# Designing a minibinder for a DUF721 protein

The target is the DUF721 domain-containing protein from Ignavibacteriota bacterium.

Target sequence: MSKTARVARRNRPQSRPEPIGAALHDLARQLGITKKLSQYSVLASWDQIVGDRIAKVTQADRIENGILFVKTATAPWRTELTMRRLEIIDKINGAVGKKIVKDIRFR

Starting binder: SDEAEERRERIYREIEYFVSELRSLANSGDSDYSEDDIVEAFYHFQQWVKEVEREIAEEEAQQ

Structure prediction before any mutation:
């Protein structure tokens, strides 16, 4: 499409520029990686979600059947984070925009 | 302006090239790249695209 293709652009959503986020979401679906991509985003966002202090003593490991497994450095941290489990679940799911994490197991 | 439009067009072409490469990797059956590797690359590409879009929006808002 040349710079004179303004009429053709009216047949798309009224966004200028093209909604790249929607195109990427469609591509993830075509590649069959939507679920794994969402799970990876949880793991990649852990440090940002929980903050530096908690991130230093934890390591998000994997998600399996909606359960996020997190290693903790000490038993006191494991106990404290377990008590805050529901708060952390809400933060994670809010940040990724989907209800991916149903429960967290701190080990 | 014409230069800002040309810059955006170059950015979108690069995005389409990256998307094409990811699709090729997913379809190749090449053992060098696992599905997990493709997912990781896809995630970081999405973050880069968001940052580029934010930068473009800031430039347009300034002038």
């Amino acid at each position: 499409m040349s710079k004179t293709a303004r009429v053709a652009r009216r047949n798309r959503p009224q966004s200028r520029p093209e909604p790249i986020g929607a195109a990427l979401h469609d591509l993830a679906r075509q590649l069959g990686i939507t679920k794994k991509l969402s799970q990876y985003s949880v793991l990649a966002s852990w440090d940002q979600i929980v903050g530096d202090r908690i991130a230093k003593v934890t390591q998000a490991d994997r998600i399996e059947n909606g359960i996020l497994f997190v290693k903790t450095a000490t038993a006191p941290w494991r106990t404290e984070l377990t008590m805050r489990r529901l708060e952390i679940i809400d933060k994670i799911n809010g940040a990724v925009g989907k209800k991916i994490v149903k429960d967290i197991r701190f080990r | 302006s014409d230069e800002a439009e040309e810059r955006r067009e170059r950015i979108y072409r690069e995005i389409e090239y990256f998307v094409s490469e990811l699709r090729s990797l997913a379809n190749s059956g090449d053992s060098d790249y696992s599905e997990d590797d493709i997912v990781e690359a896809f995630y970081h590409f999405q973050q880069w695209v968001k940052e580029v879009e934010r930068e473009i929006a800031e430039e347009e808002a300034q002038q």

All structures and effects on binding described here are computed predictions, not laboratory measurements.

## The two binder helices

Round 1. What does R23E + E35D + Y43T + H44P, spanning both binder helices, do to the starting design?

Result: A large predicted loss, with no reliable placement on the target. Originally, binder Arg23 hydrogen-bonds to target Gln30, binder Glu35 forms a salt bridge with target Lys36, and binder Tyr43 and His44 meet target Tyr40. Proline may also distort the second helix.

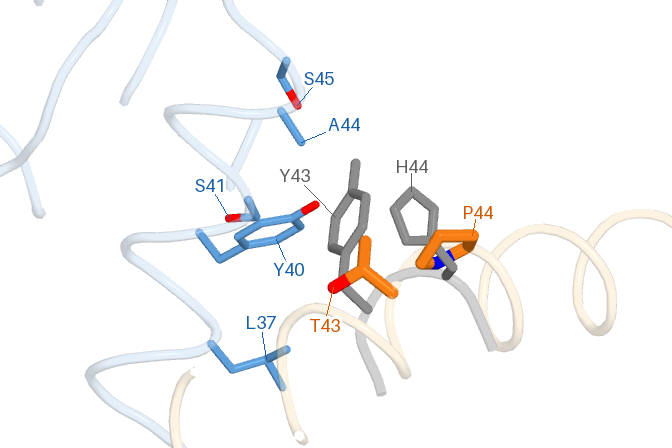
Y43T + H44P overlaid on the earlier pose, with old side chains gray, new ones orange, and target residues, including Tyr40, Ser41 and Ala44, blue. Here and below, any dashes link polar atoms that lie close in one sampled model; the text follows the consensus of the predictions, so the two can differ.

Round 2. How does I15V + F18R + F42L + V49G, two mutations per helix, fare?

Result: It is predicted to strengthen binding greatly and becomes the running best. Binder Leu42 keeps phenylalanine's contacts with target Leu24, Ala28 and Leu37. Binder Val15 still meets target Ile20, which Gly49 only grazes, and binder position 18 stays outside the interface. The pose shifts, bringing binder Gln46 against target Leu37 and letting binder Glu53 hydrogen-bond to the target backbone, while binder His44 loses its hydrogen bond. Smaller side chains may let the helices settle better.

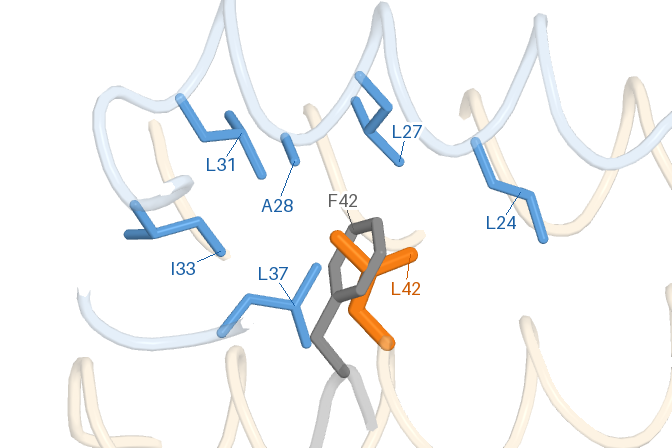
F42L among target Leu24, Ala28 and Leu37.

Round 3. What follows from V19I + E35Q + F45R, again in both helices?

Result: A predicted loss. Binder position 19 moves from target Leu27 to Leu24, and binder Gln35 replaces the salt bridge to target Lys36 with a hydrogen bond. Binder Arg45 still meets target Leu24, but its charge may suit that nonpolar surface poorly.

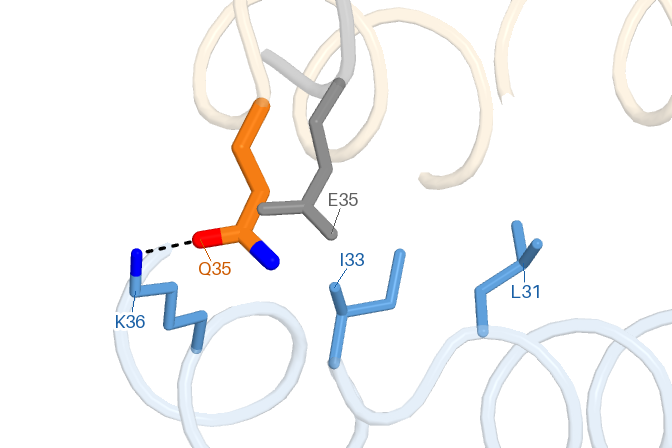
E35Q beside target Ile33 and Lys36.

Round 4. What if the first helix takes E9R + E16I + R23Y?

Result: Binding is predicted to weaken sharply, and no dependable pose emerges. Of the replaced binder residues, only Arg23 has steady contacts, lying against target Leu27 and bonding to Gln30, so its removal is a plausible cause.

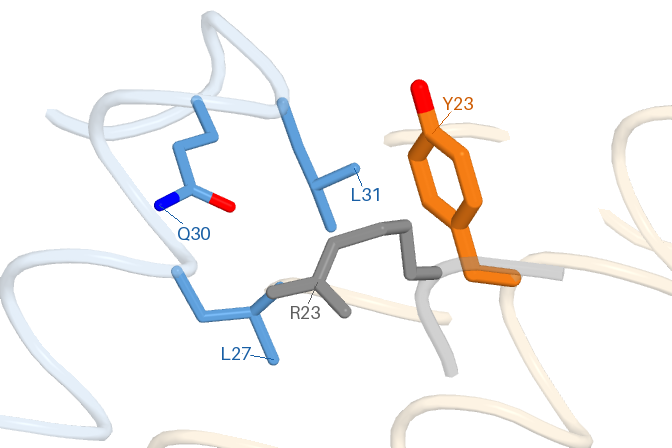
R23Y overlaid on the earlier pose near target Leu27 and Gln30.

## Around target Ile20, Leu24 and Leu37

Round 5. How does E9A + Q46M + G49A, mostly in the second helix, compare?

Result: A large predicted loss. Binder Met46 adds target His25 to its neighbors, and binder Ala49 rests on target Ile20, while binder position 9 stays clear. Even alanine's methyl group may crowd the fit that glycine allows.

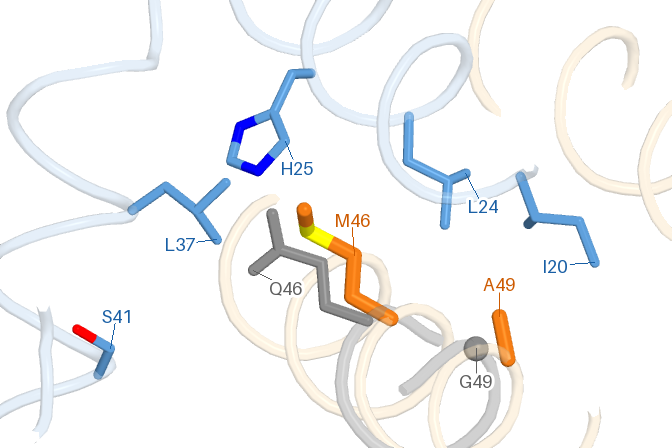
Q46M + G49A near target Ile20, Leu24 and His25.

Round 6. What comes of V19Y + R23E + E53I, across both helices?

Result: Predicted binding falls steeply, and the pose is uncertain. A bulky ring replaces binder Val19, which sits on target Leu27, and the charge at binder position 23 reverses. Isoleucine also cannot reproduce binder Glu53's hydrogen bonds to the backbone of target Ile20 and Gly21.

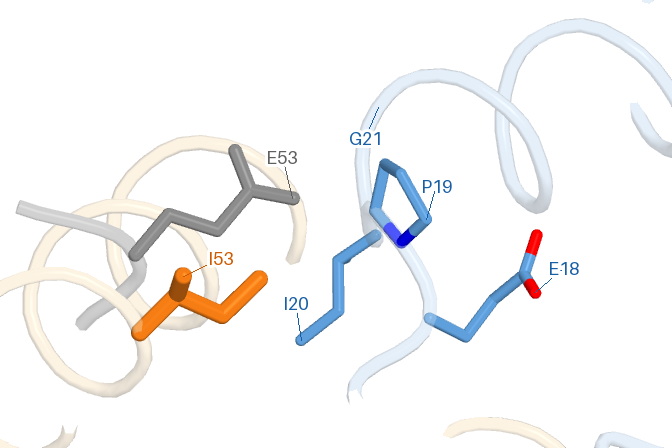
E53I beside target Pro19, Ile20 and Gly21.

Round 7. What about E5Q + E16Y + V39I + L42V, a pair in each helix?

Result: A large predicted loss. Binder Ile39 keeps valine's partners, and binder positions 5 and 16 hardly engage. Binder Val42 touches target Ile33 and Leu37 but no longer Leu24 or Ala28, suggesting it is too short. Binder Leu22 and Ala26 also lose their packing, and Asp36 its salt bridge.

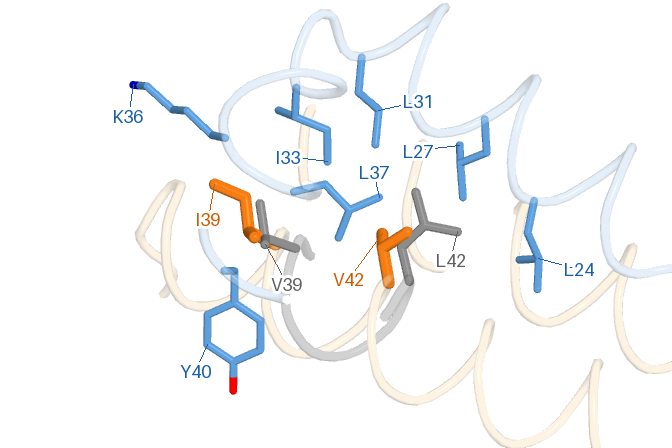
V39I + L42V near target Leu24, Ile33 and Leu37.

Round 8. What does G29P + E40R + E53S do in the loop and second helix?

Result: A predicted gain, carried forward as the running best. Binder Arg40 lies on target Tyr40, as glutamate does. Binder Ser53 gives up the backbone hydrogen bonds and merely brushes target Ile20. Contacts do not explain the gain, though binder Pro29 might stiffen the loop.

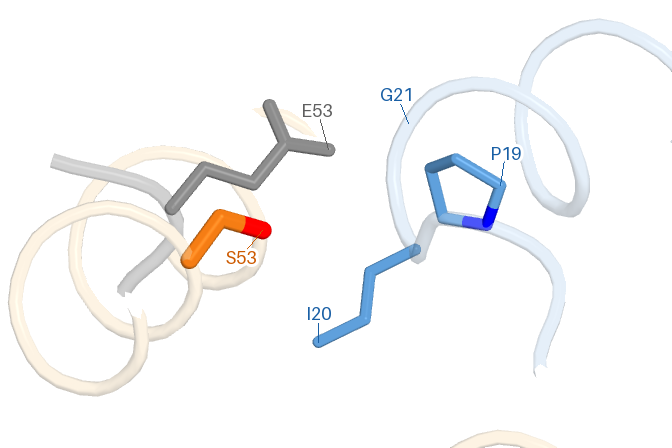
E53S beside target Pro19, Ile20 and Gly21.

Round 9. How do the helices respond to V15E + R23W + L42M?

Result: Binding is predicted to weaken greatly. Binder Glu15 leaves target Ile20 for backbone hydrogen bonds at Gly21 through Ala23, and binder Met42 adds target Ile33. Binder Trp23 meets target Leu27 and Leu31 without bonding to Gln30. The new contacts apparently fail to make up for those lost.

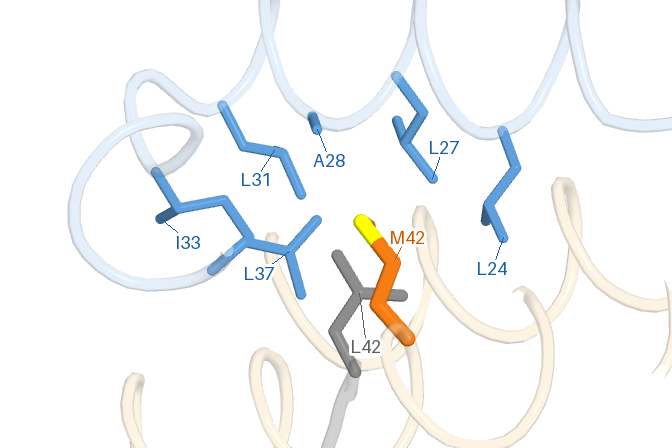
L42M among target Leu24, Ile33 and Leu37.

## Around target Tyr40 and Leu24

Round 10. What happens with R40M + Y43H + H44F + F45Y, all in the second helix?

Result: A predicted loss. Each position keeps its partners, and binder His43 even adds a hydrogen bond to target Ser41, so the contacts offer no clear reason.

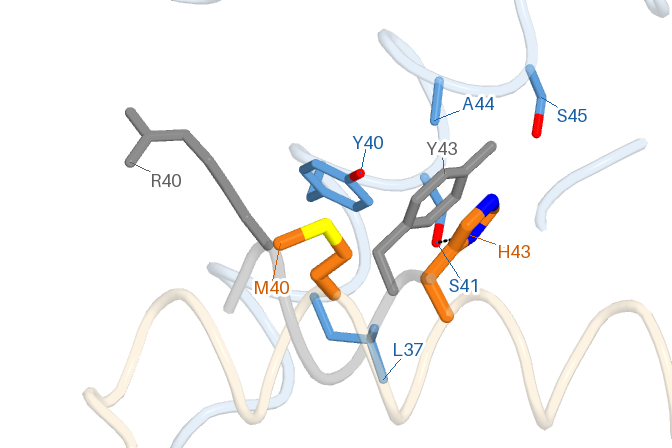
R40M + Y43H near target Tyr40, Ser41 and Ala44.

Round 11. And with R40E + F45L + Q46M in the same helix?

Result: Predicted binding is essentially unchanged, so the running best stays. Binder Glu40 and Leu45 still meet target Tyr40 and Leu24, respectively. Binder Met46 adds target His25, while binder Leu42 loses target Leu24. Tolerance of Q46M here points toward the other mutations in round 5.

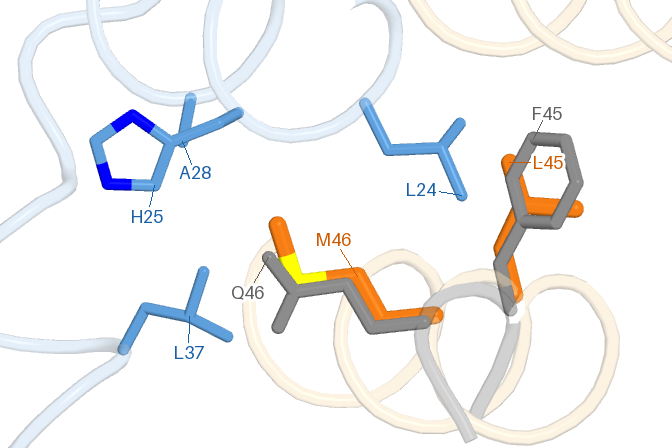
F45L + Q46M near target Leu24, His25 and Leu37.

Round 12. What is the effect of Y12F + R23N + Y43M + F45Y, split between the helices?

Result: A large predicted loss, without a trustworthy pose. Binder Asn23 may be too short to reach target Gln30, and Y43M removes a ring that covers target Tyr40, Ser41 and Ala44.

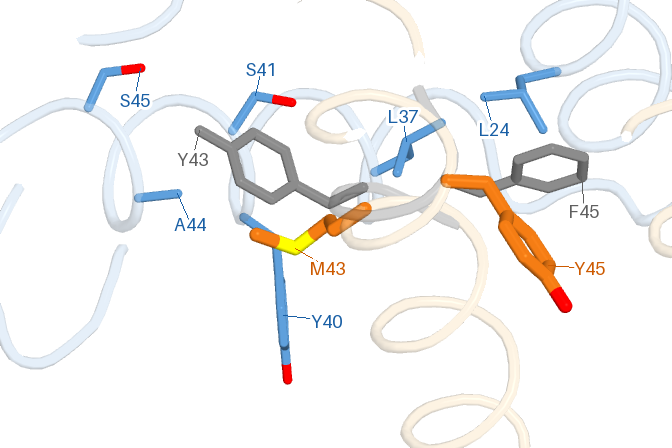
Y43M + F45Y near target Leu24, Tyr40 and Ala44.

## The target's leucine-rich face and its margins

Round 13. How does D32V + I38V + F45L + W48Y, in the loop and second helix, perform?

Result: It is predicted to weaken binding substantially. Binder positions 32 and 48 have no steady contact, binder Val38 still skims target Leu31 and Ile33, and binder Leu45 stays on target Leu24. With contacts so similar, the cost may lie in the binder's own fold.

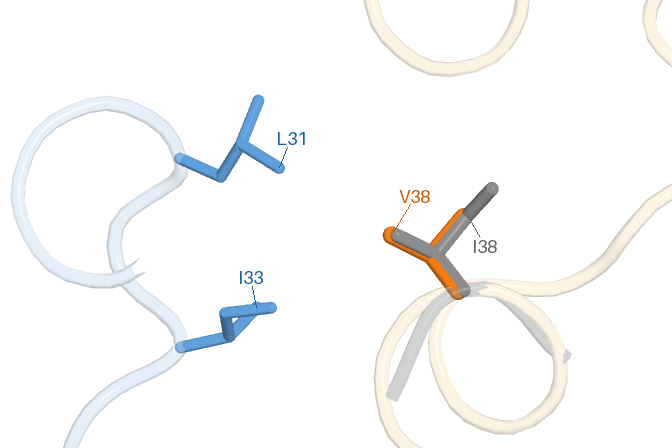
I38V beside target Leu31 and Ile33.

Round 14. What does L22M + R40Q + F45Y + I56E, across both helices, bring?

Result: A large predicted loss. Binder positions 22, 40 and 45 keep target Leu27, Tyr40 and Leu24, respectively, yet the binder shifts. Its position 56 stays off the target, so any harm from the new charge is probably indirect.

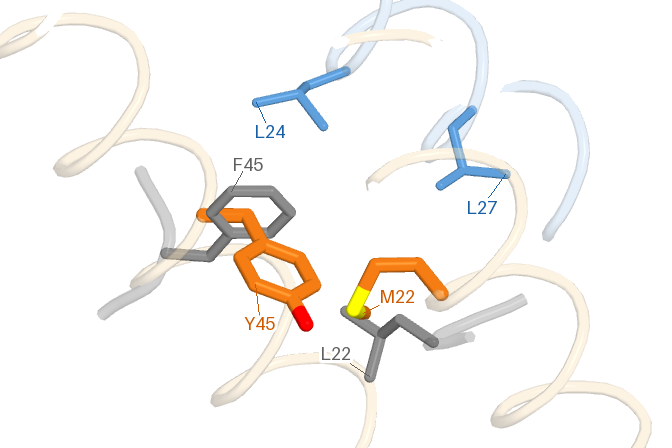
L22M + F45Y beside target Leu24 and Leu27.

Round 15. Where does E14T + R40E + F45L + G49A, mainly in the second helix, lead?

Result: Predicted binding drops sharply. Binder Ala49 grazes target Ile20 and Leu24, while binder Thr14 makes no steady contact. R40E and F45L keep their partners and are tolerated in round 11, so suspicion again falls on G49A, although it is never tested alone.

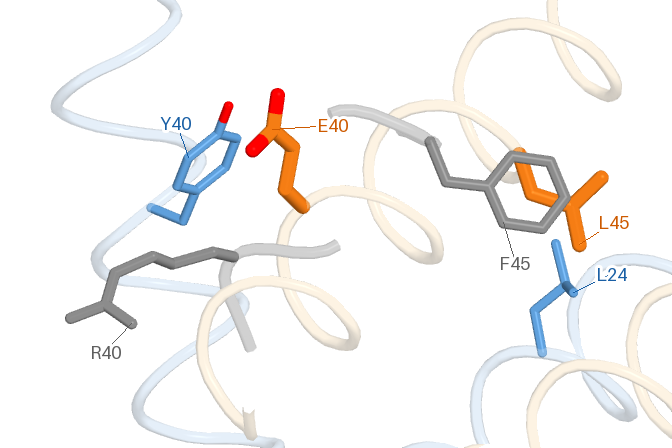
R40E + F45L beside target Tyr40 and Leu24.

Round 16. What if the helices carry I11V + R23L + H44N + V52P?

Result: A large predicted loss, with no settled placement. Binder Leu23 cannot hydrogen-bond to target Gln30. The other replaced residues touch the target only lightly, but binder Pro52 may disrupt its helix.

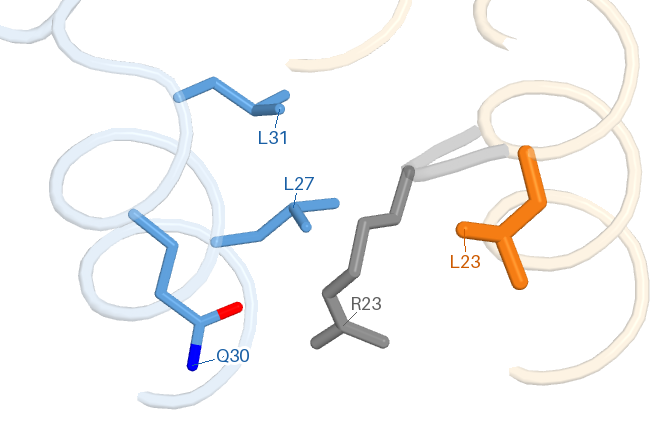
R23L near target Leu27, Gln30 and Leu31.

Round 17. How does V19Y + V39L + Q46S, in both helices, turn out?

Result: Binding is predicted to weaken greatly, and the pose is unreliable. Binder Val39 nestles among target Ile33, Lys36, Leu37 and Tyr40, where leucine may fit poorly. Binder Tyr19 may crowd target Leu27, and binder Ser46 may fall short of target Leu24 and Leu37.

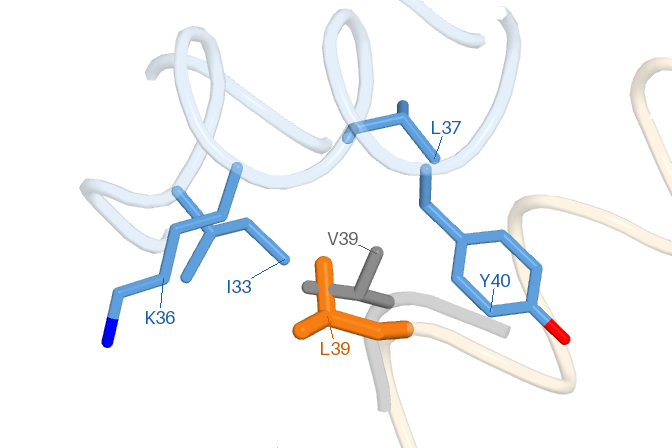
V39L among target Ile33, Lys36, Leu37 and Tyr40.

## The whole interface

The overall best comes from round 8 and carries I15V + F18R + G29P + E40R + F42L + V49G + E53S, a large predicted gain over the start.

Its sequence: SDEAEERRERIYREVEYRVSELRSLANSPDSDYSEDDIVRALYHFQQWGKEVSREIAEEEAQQ

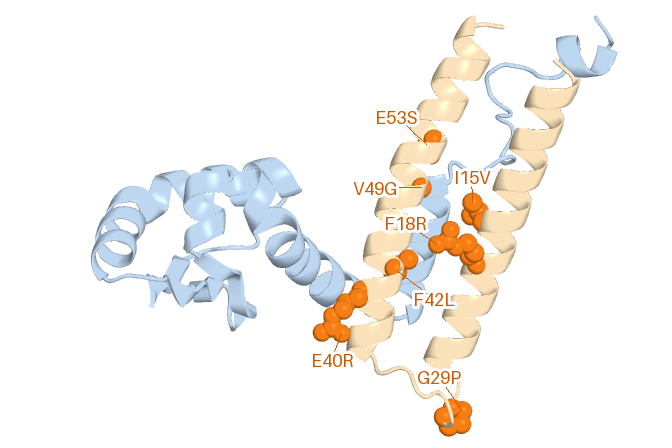
The final complex, with the target pale blue, the binder pale orange, and side chains that differ from the start as orange spheres.

The predictions favor a closely fitted nonpolar face with polar edges, although mutations always come in groups, so each preference is an inference. Binder Tyr12 and Val15 cover target Ile20, while binder Val19, Leu22 and Ala26 line target Leu27 and Leu31. Centrally, the favored binder has valine at 39, leucine at 42 and glycine at 49, with Phe45 and Gln46 against target Leu24. At the edges, it keeps Arg23 for target Gln30, acidic Glu35 and Asp36 for target Lys36, and aromatic Tyr43 for target Tyr40. Binder positions 40, 45 and 46 allow some variation.

The predictions argue against replacing binder Arg23, enlarging Val19 or Gly49, or putting proline inside a helix. They appear to favor a good fit over extra contacts.